Researcher: The target is a lipocalin-like domain-containing protein from Flavobacteriaceae: MKKLLLLLTISLTMSCNDSKYAEAIVGEWECVSWIDTASSKEKCNNNAYFSFKKDMTYTSKVGAQETNGIYKIVDGVLYSTPKDKLEIAVEINTLNADTLSFTMSRSGNEEILTLIKKK

The starting nanobody, numbered sequentially along its chain, is: QVQLVESGGGSVQAGGSLRLSCAASGSIGSIEAMAWFRQAPGKGREGVAVIFRGYASYDAVKGRFTISQDNAKNTLYLQMNSLKPEDTAMYYCAALVKFGGWIRLGDADEYDYWGQGTQVTVSS

The two are predicted to dock like this:
Amino acid sequence: MKKLLLLLTISLTMSCNDSKYAEAIVGEWECVSWIDTASSKEKCNNNAYFSFKKDMTYTSKVGAQETNGIYKIVDGVLYSTPKDKLEIAVEINTLNADTLSFTMSRSGNEEILTLIKKK
Amino acid sequence: QVQLVESGGGSVQAGGSLRLSCAASGSIGSIEAMAWFRQAPGKGREGVAVIFRGYASYDAVKGRFTISQDNAKNTLYLQMNSLKPEDTAMYYCAALVKFGGWIRLGDADEYDYWGQGTQVTVSS
Repeated sequence: MKKLLLLLTISLTMSCNDSKYAEAIVGEWECVSWIDTASSKEKCNNNAYFSFKKDMTYTSKVGAQETNGIYKIVDGVLYSTPKDKLEIAVEINTLNADTLSFTMSRSGNEEILTLIKKK
Repeated sequence: QVQLVESGGGSVQAGGSLRLSCAASGSIGSIEAMAWFRQAPGKGREGVAVIFRGYASYDAVKGRFTISQDNAKNTLYLQMNSLKPEDTAMYYCAALVKFGGWIRLGDADEYDYWGQGTQVTVSS
């Protein structure tokens, strides 16, 4: 039900939201909160950064992982493709003029990563 | 509960072609992605191609290999053209059943089910 409702609203709003997301995501994004919801442990401490350009190129640092390549947004999913490597797919939870967030499940734990656009 | 069975491997000369198949059975309605990985002797298992939500992605084999699927037969294919000796490896089919919001589609650790592999050997 939530999954089906999410697919319906994502499909309808994804068509409109994909264009808005493509404009809104351009810029540099710094971590402001990275919470493991089970432990409430804050992980932000300079461990997440994203840069998205109008030419559809990106750079990112998430934990120890640094990547760069091309990106696209389709149906609310950010696809980042490092050169000559398979895609990284990330579901967008929130994206507006100043906030970008992802909700992810890792090893049975839910994490919420929130970034704010650098001015 | 997903079973994956690869077939179509074998020996070919450089420049040749092979088509790999991966038959999926069991609880296949839950599959979010299907991928081909390969492992050369002395190397780690690396992602080659994936289909995730209807979209294909490739590593350095782009242009020579084509991933496809037949939903009616629940079968994933890898058409391999212009084969080179460096393509020699054990090829594995893998399936991902849960998208947790952040997935590295080329990372073997993300995949839940694996076939036993099919050997591809390319001689010069």

Modeller: Every structure and binding effect discussed here is a computational prediction, not a measurement.

Researcher: The first trial changes the binder's arginine 104 to serine. Is this variant predicted to bind more strongly?

Modeller: Yes, predicted binding is stronger, and it becomes the parent sequence for the next trial. Arg104, in the CDR3 loop, rests against target Ile88, whereas serine only grazes Glu87 and Ile88. Binder Ala60 also gains a backbone hydrogen bond with target Asp84, so removing a long, charged side chain may let the nanobody settle better.

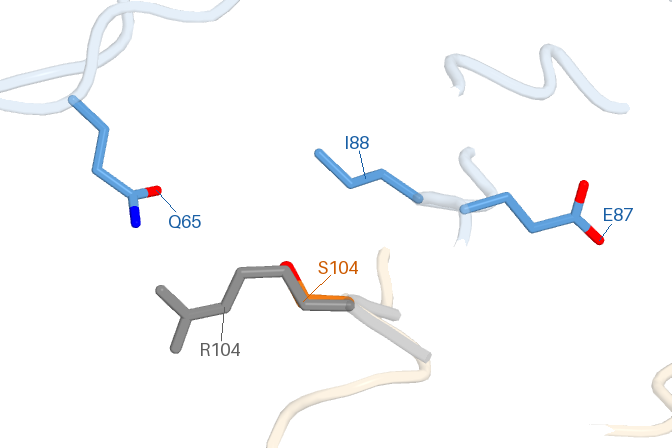
Arginine 104 to serine, with the old side chain gray, the new one orange, and target Gln65, Glu87 and Ile88 blue. Each close-up shows one of several predicted models, with close polar atoms joined by dashes; a bond that most other predictions lack is treated as absent in the text.

Researcher: What is the predicted consequence of glycine 101 to tryptophan for target engagement?

Modeller: Probably far weaker engagement. The backbone of this CDR3 glycine hydrogen-bonds to that of target Glu91, and the variant cannot be placed reliably. Such a close approach may leave no room for a large ring.

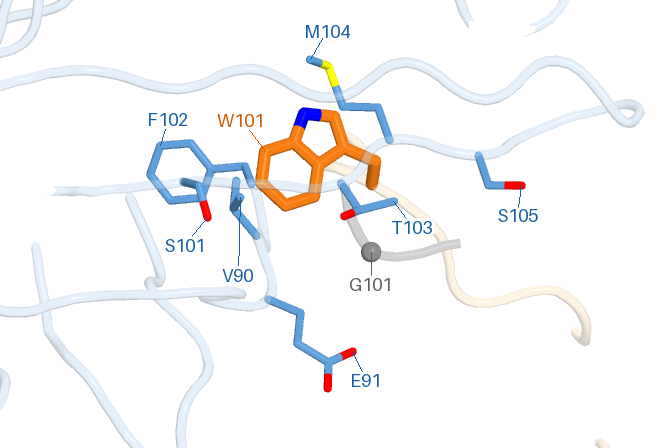
Glycine 101 to tryptophan, laid onto the parent's pose near target Val90, Glu91 and Met104.

Researcher: Should the combination of serine 57 to leucine, phenylalanine 99 to histidine and glycine 106 to glutamine be avoided?

Modeller: Yes, predicted binding drops sharply. In the parent sequence, Ser57 of CDR2 hydrogen-bonds to the backbone of target Glu87. In CDR3, Phe99 lies against target Ala89 and Glu91, while Gly106 brushes target Leu86 and Glu87. No dependable arrangement emerges for the variant, and no single mutation can be blamed.

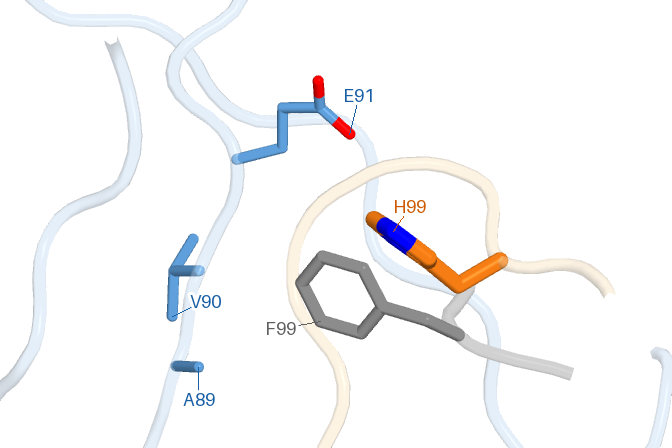
Phenylalanine 99 to histidine, beside target Ala89, Val90 and Glu91.

Researcher: Do glutamate 32 to aspartate, tryptophan 102 to isoleucine and glycine 106 to methionine together weaken or strengthen the association?

Modeller: They strengthen the modelled association, and all three enter the parent sequence. In CDR3, Trp102 reaches a broad hydrophobic patch including target Phe50, Val90 and Met104, while isoleucine covers a smaller one made of Ile88, Val90 and Met104. Met106 packs against target Leu86, which glycine hardly reaches. Position 32, in CDR1, makes no lasting contact either way.

The binder also shifts. Its Phe52 gains target Val77, its Tyr55 gains target Tyr79, and its Arg53 forms a salt bridge with target Glu91. Meanwhile its Val50 leaves target Leu86, and its Ser57 loses the earlier contacts with target Glu87. This trial alone cannot divide the credit.

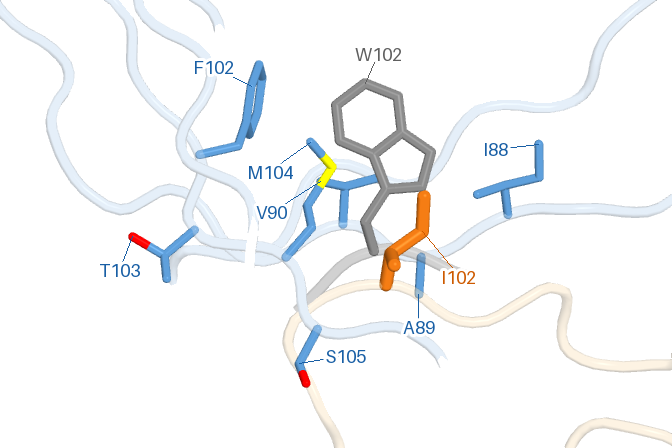
Tryptophan 102 to isoleucine, beside target Ile88, Val90 and Met104.

Researcher: Is leucine 96 to alanine expected to enhance or reduce affinity?

Modeller: It is expected to reduce it greatly. Neither residue at this CDR3 position steadily touches the target, yet binder Ile102 loses target Ile88. Leucine may support the loop's shape from within.

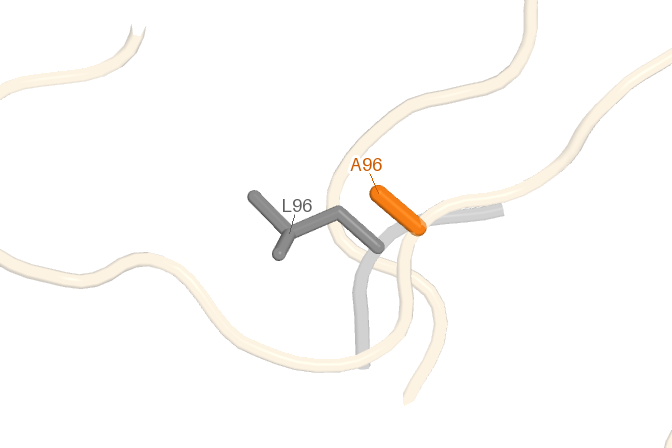
Leucine 96 to alanine, with no target residue close enough to draw.

Researcher: Does changing isoleucine 102 to tryptophan give a variant that binds less well than the parent sequence?

Modeller: Yes, the prediction is far worse, so isoleucine stays. Both residues meet target Ile88, Val90 and Met104, so the contacts don't explain the gap. The reversal does isolate a preference for isoleucine in this background, perhaps because it fits the shifted pose better.

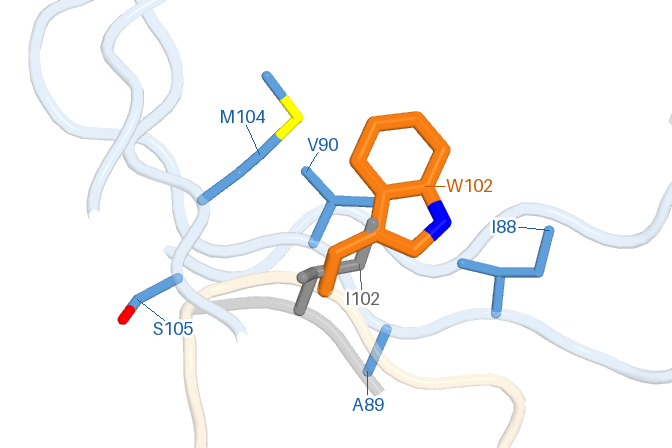
Isoleucine 102 to tryptophan, next to target Ile88, Val90 and Met104.

Researcher: Is the serine 104 to threonine variant predicted to bind more strongly?

Modeller: Yes, it is, and it becomes the parent sequence. Serine only skims target Leu86, Glu87 and Ile88, while threonine settles against Leu86. Its extra methyl group plausibly supplies a nonpolar contact with little added bulk.

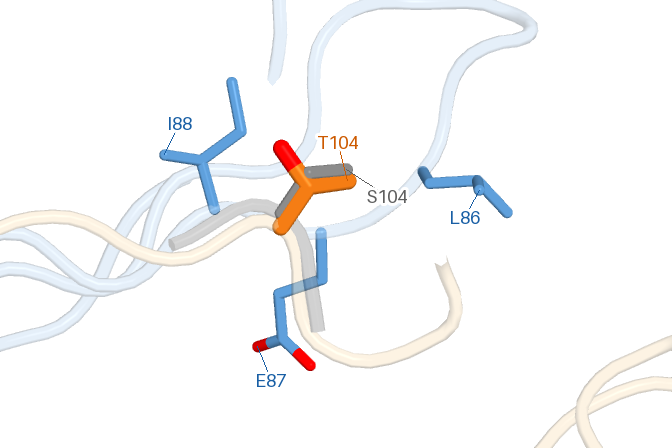
Serine 104 to threonine, beside target Leu86, Glu87 and Ile88.

Researcher: What should serine 57 to glycine do to target engagement?

Modeller: Probably nothing, as predicted binding is about the same, and serine stays. In the current parent sequence it hydrogen-bonds to target Glu87. Glycine loses that contact, which suggests the bond is dispensable.

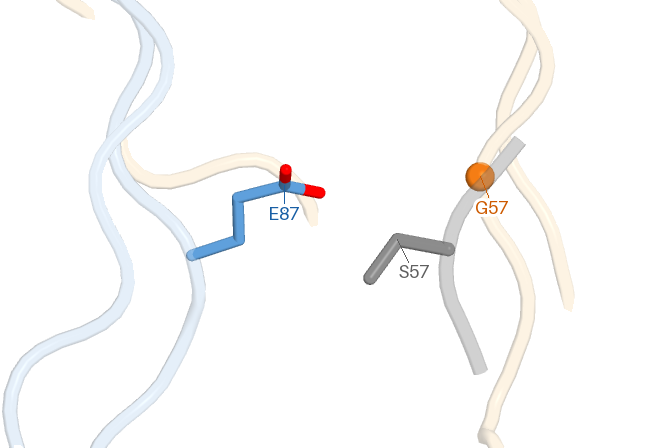
Serine 57 to glycine, near target Glu87.

Researcher: Should a designer avoid combining serine 57 to asparagine, isoleucine 102 to valine and leucine 105 to arginine?

Modeller: Yes, computed binding falls steeply. Besides altering Ser57's hydrogen-bonding group and shortening Ile102, this replaces a CDR3 leucine that lies against target Tyr79, Glu87 and Ala89 and pairs with Glu87's backbone. The variant's placement is uncertain. A charge may suit that partly nonpolar spot poorly, but the three effects cannot be separated.

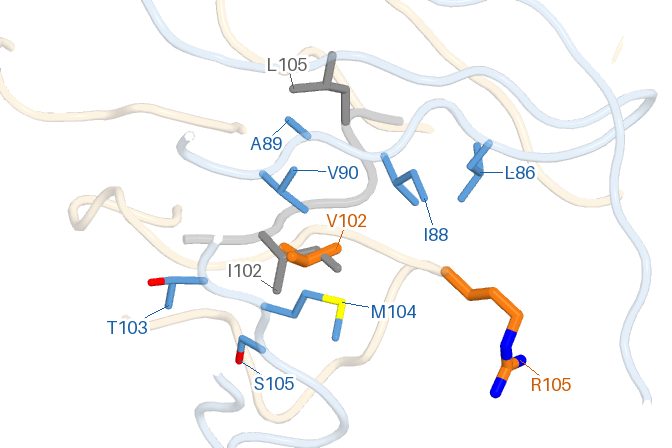
Isoleucine 102 to valine and leucine 105 to arginine, near target Ile88, Ala89, Val90 and Met104.

Researcher: Does valine 97 to threonine weaken or strengthen the association?

Modeller: It is predicted to do neither, so valine stays. Neither version of this CDR3 residue keeps contact with the target, and their similar shapes may make the swap easy to accommodate.

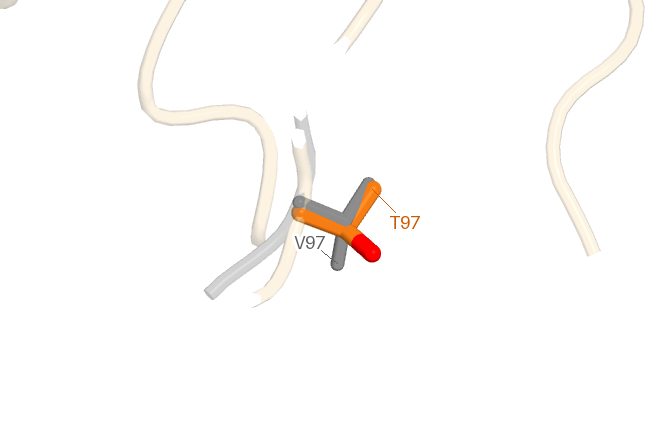
Valine 97 to threonine, with no target residue near enough to show.

Researcher: Is phenylalanine 99 to tryptophan expected to raise or lower affinity?

Modeller: Neither is expected, and phenylalanine stays. Phe99 now rests on target Glu91 alone, and the larger ring adds Val77 and Val90. However, binder Phe52 loses target Val77 and binder Arg53 loses its salt bridge, so gains and losses may cancel.

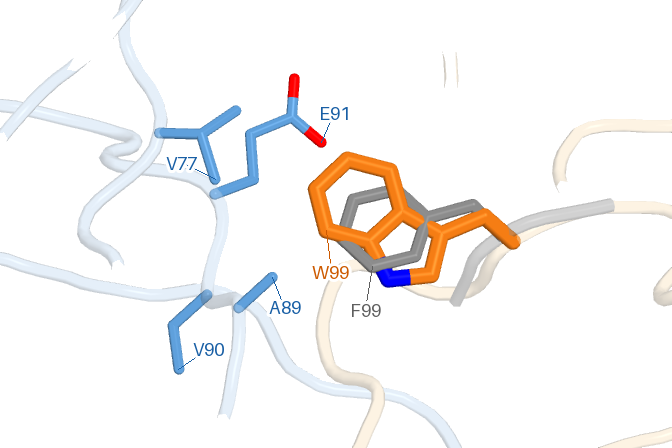
Phenylalanine 99 to tryptophan, beside target Val77, Val90 and Glu91.

Researcher: Does the phenylalanine 99 to valine variant bind less well than the parent sequence?

Modeller: Yes, it is predicted to bind less well. Valine loses the contact with target Glu91, and binder Gly100 and Gly101 lose their backbone hydrogen bonds to target Ser105 and Glu91, respectively. A large ring here may hold the loop against the target's strands.

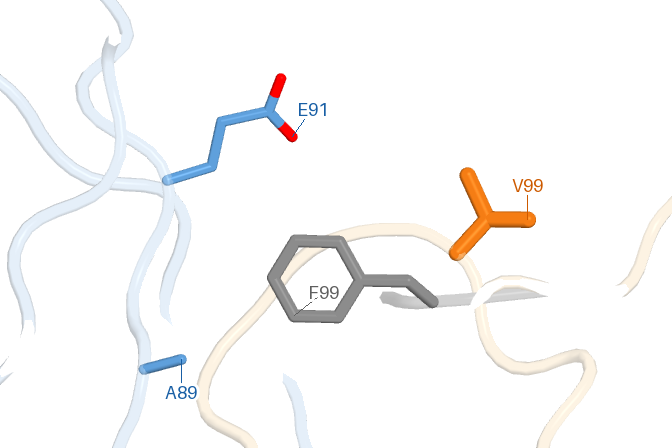
Phenylalanine 99 to valine, near target Ala89 and Glu91.

Researcher: Is a variant with tyrosine 55 to lysine, isoleucine 103 to leucine and threonine 104 to arginine predicted to bind more strongly?

Modeller: No, predicted binding is weaker. Tyr55 in CDR2 hydrogen-bonds to target Lys72 and Glu87 and packs against both and Tyr79, whereas lysine merely brushes Tyr79. Binder Ser57 also loses its hydrogen bond. Leu103 keeps isoleucine's backbone bond to target Ala89. Arg104 trades target Leu86 for Ile88 and comes near the like-charged target Arg106. Lost tyrosine contacts and repulsion could both contribute.

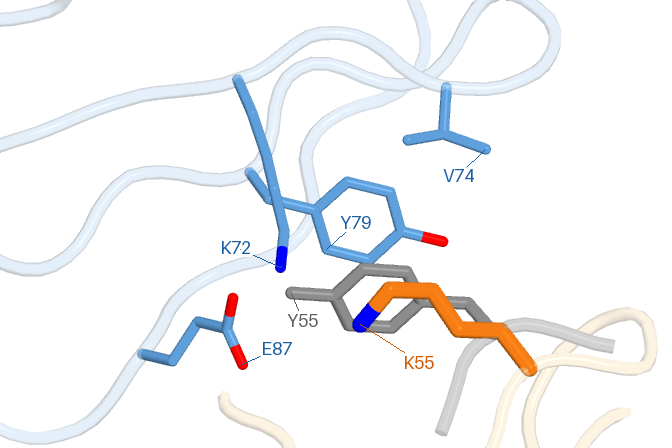
Tyrosine 55 to lysine, beside target Lys72, Tyr79 and Glu87.

Researcher: What is predicted for engagement with arginine 53 to tyrosine, tyrosine 55 to leucine and serine 57 to glutamate?

Modeller: Probably much weaker engagement, with no trustworthy pose. These CDR2 mutations remove the salt bridge to target Glu91 and the tyrosine that bonds to target Lys72 and Glu87. They may also put a negative charge beside Glu87, though their separate costs are unknown.

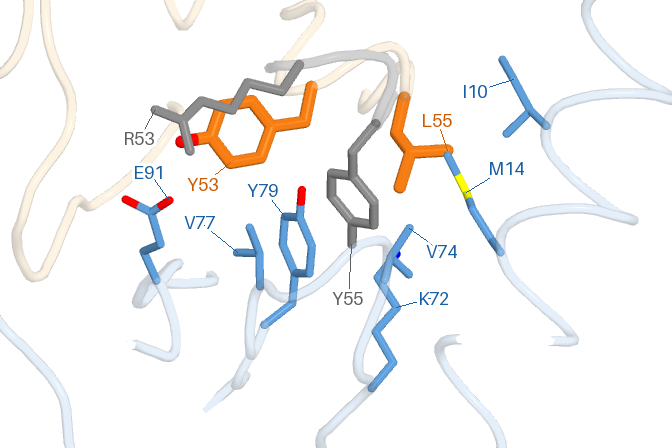
Tyrosine 55 to leucine and arginine 53 to tyrosine, near target Lys72, Tyr79 and Glu91.

Researcher: Should phenylalanine 52 to arginine be avoided?

Modeller: Yes, modelled binding drops a long way. This CDR2 ring covers target Val77, Tyr79 and Ala89, and the arginine variant finds no convincing placement. Burying a charge on that largely nonpolar surface is probably costly.

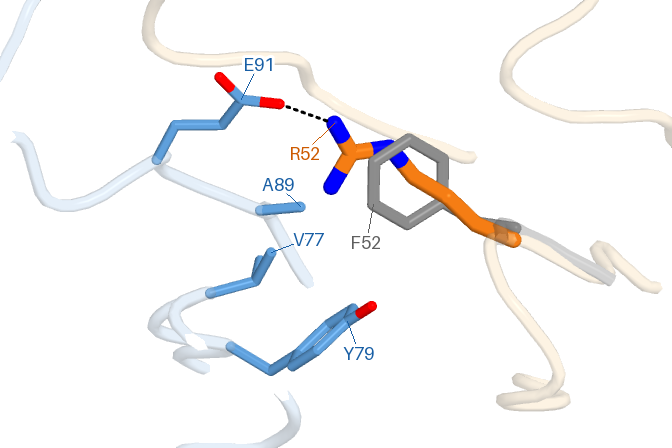
Phenylalanine 52 to arginine, beside target Val77, Tyr79 and Ala89.

Researcher: Which design is best overall?

Modeller: The one carrying glutamate 32 to aspartate, tryptophan 102 to isoleucine, arginine 104 to threonine and glycine 106 to methionine. It is predicted to bind far better than the start, with a confidently modelled interface.

Its sequence is: QVQLVESGGGSVQAGGSLRLSCAASGSIGSIDAMAWFRQAPGKGREGVAVIFRGYASYDAVKGRFTISQDNAKNTLYLQMNSLKPEDTAMYYCAALVKFGGIITLMDADEYDYWGQGTQVTVSS

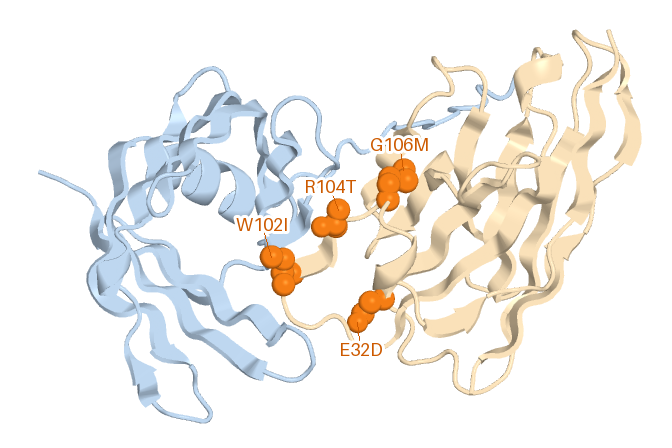
The whole final complex, with the target pale blue, the binder pale orange and side chains that differ from the start as orange spheres.

Researcher: What does this target want from a binder?

Modeller: The predictions favor a CDR3 whose backbone, at Gly100, Gly101, Ile103 and Leu105, pairs with target Ser105, Glu91, Ala89 and Glu87. Around those bonds they favor phenylalanine or tryptophan at binder position 99, isoleucine at 102 and threonine at 104. Leu105 and Met106 add nonpolar packing, though neither is tested alone.

In CDR2 they favor Phe52 on the target's nonpolar patch. Arg53's salt bridge and Tyr55's hydrogen-bonding ring also look useful, on the evidence of combined mutations, while Ser57's bond appears optional. They argue against bulk at 101, arginine at 52 or 104, shrinking 99 to valine, and trimming Leu96, which matters even without a steady target contact.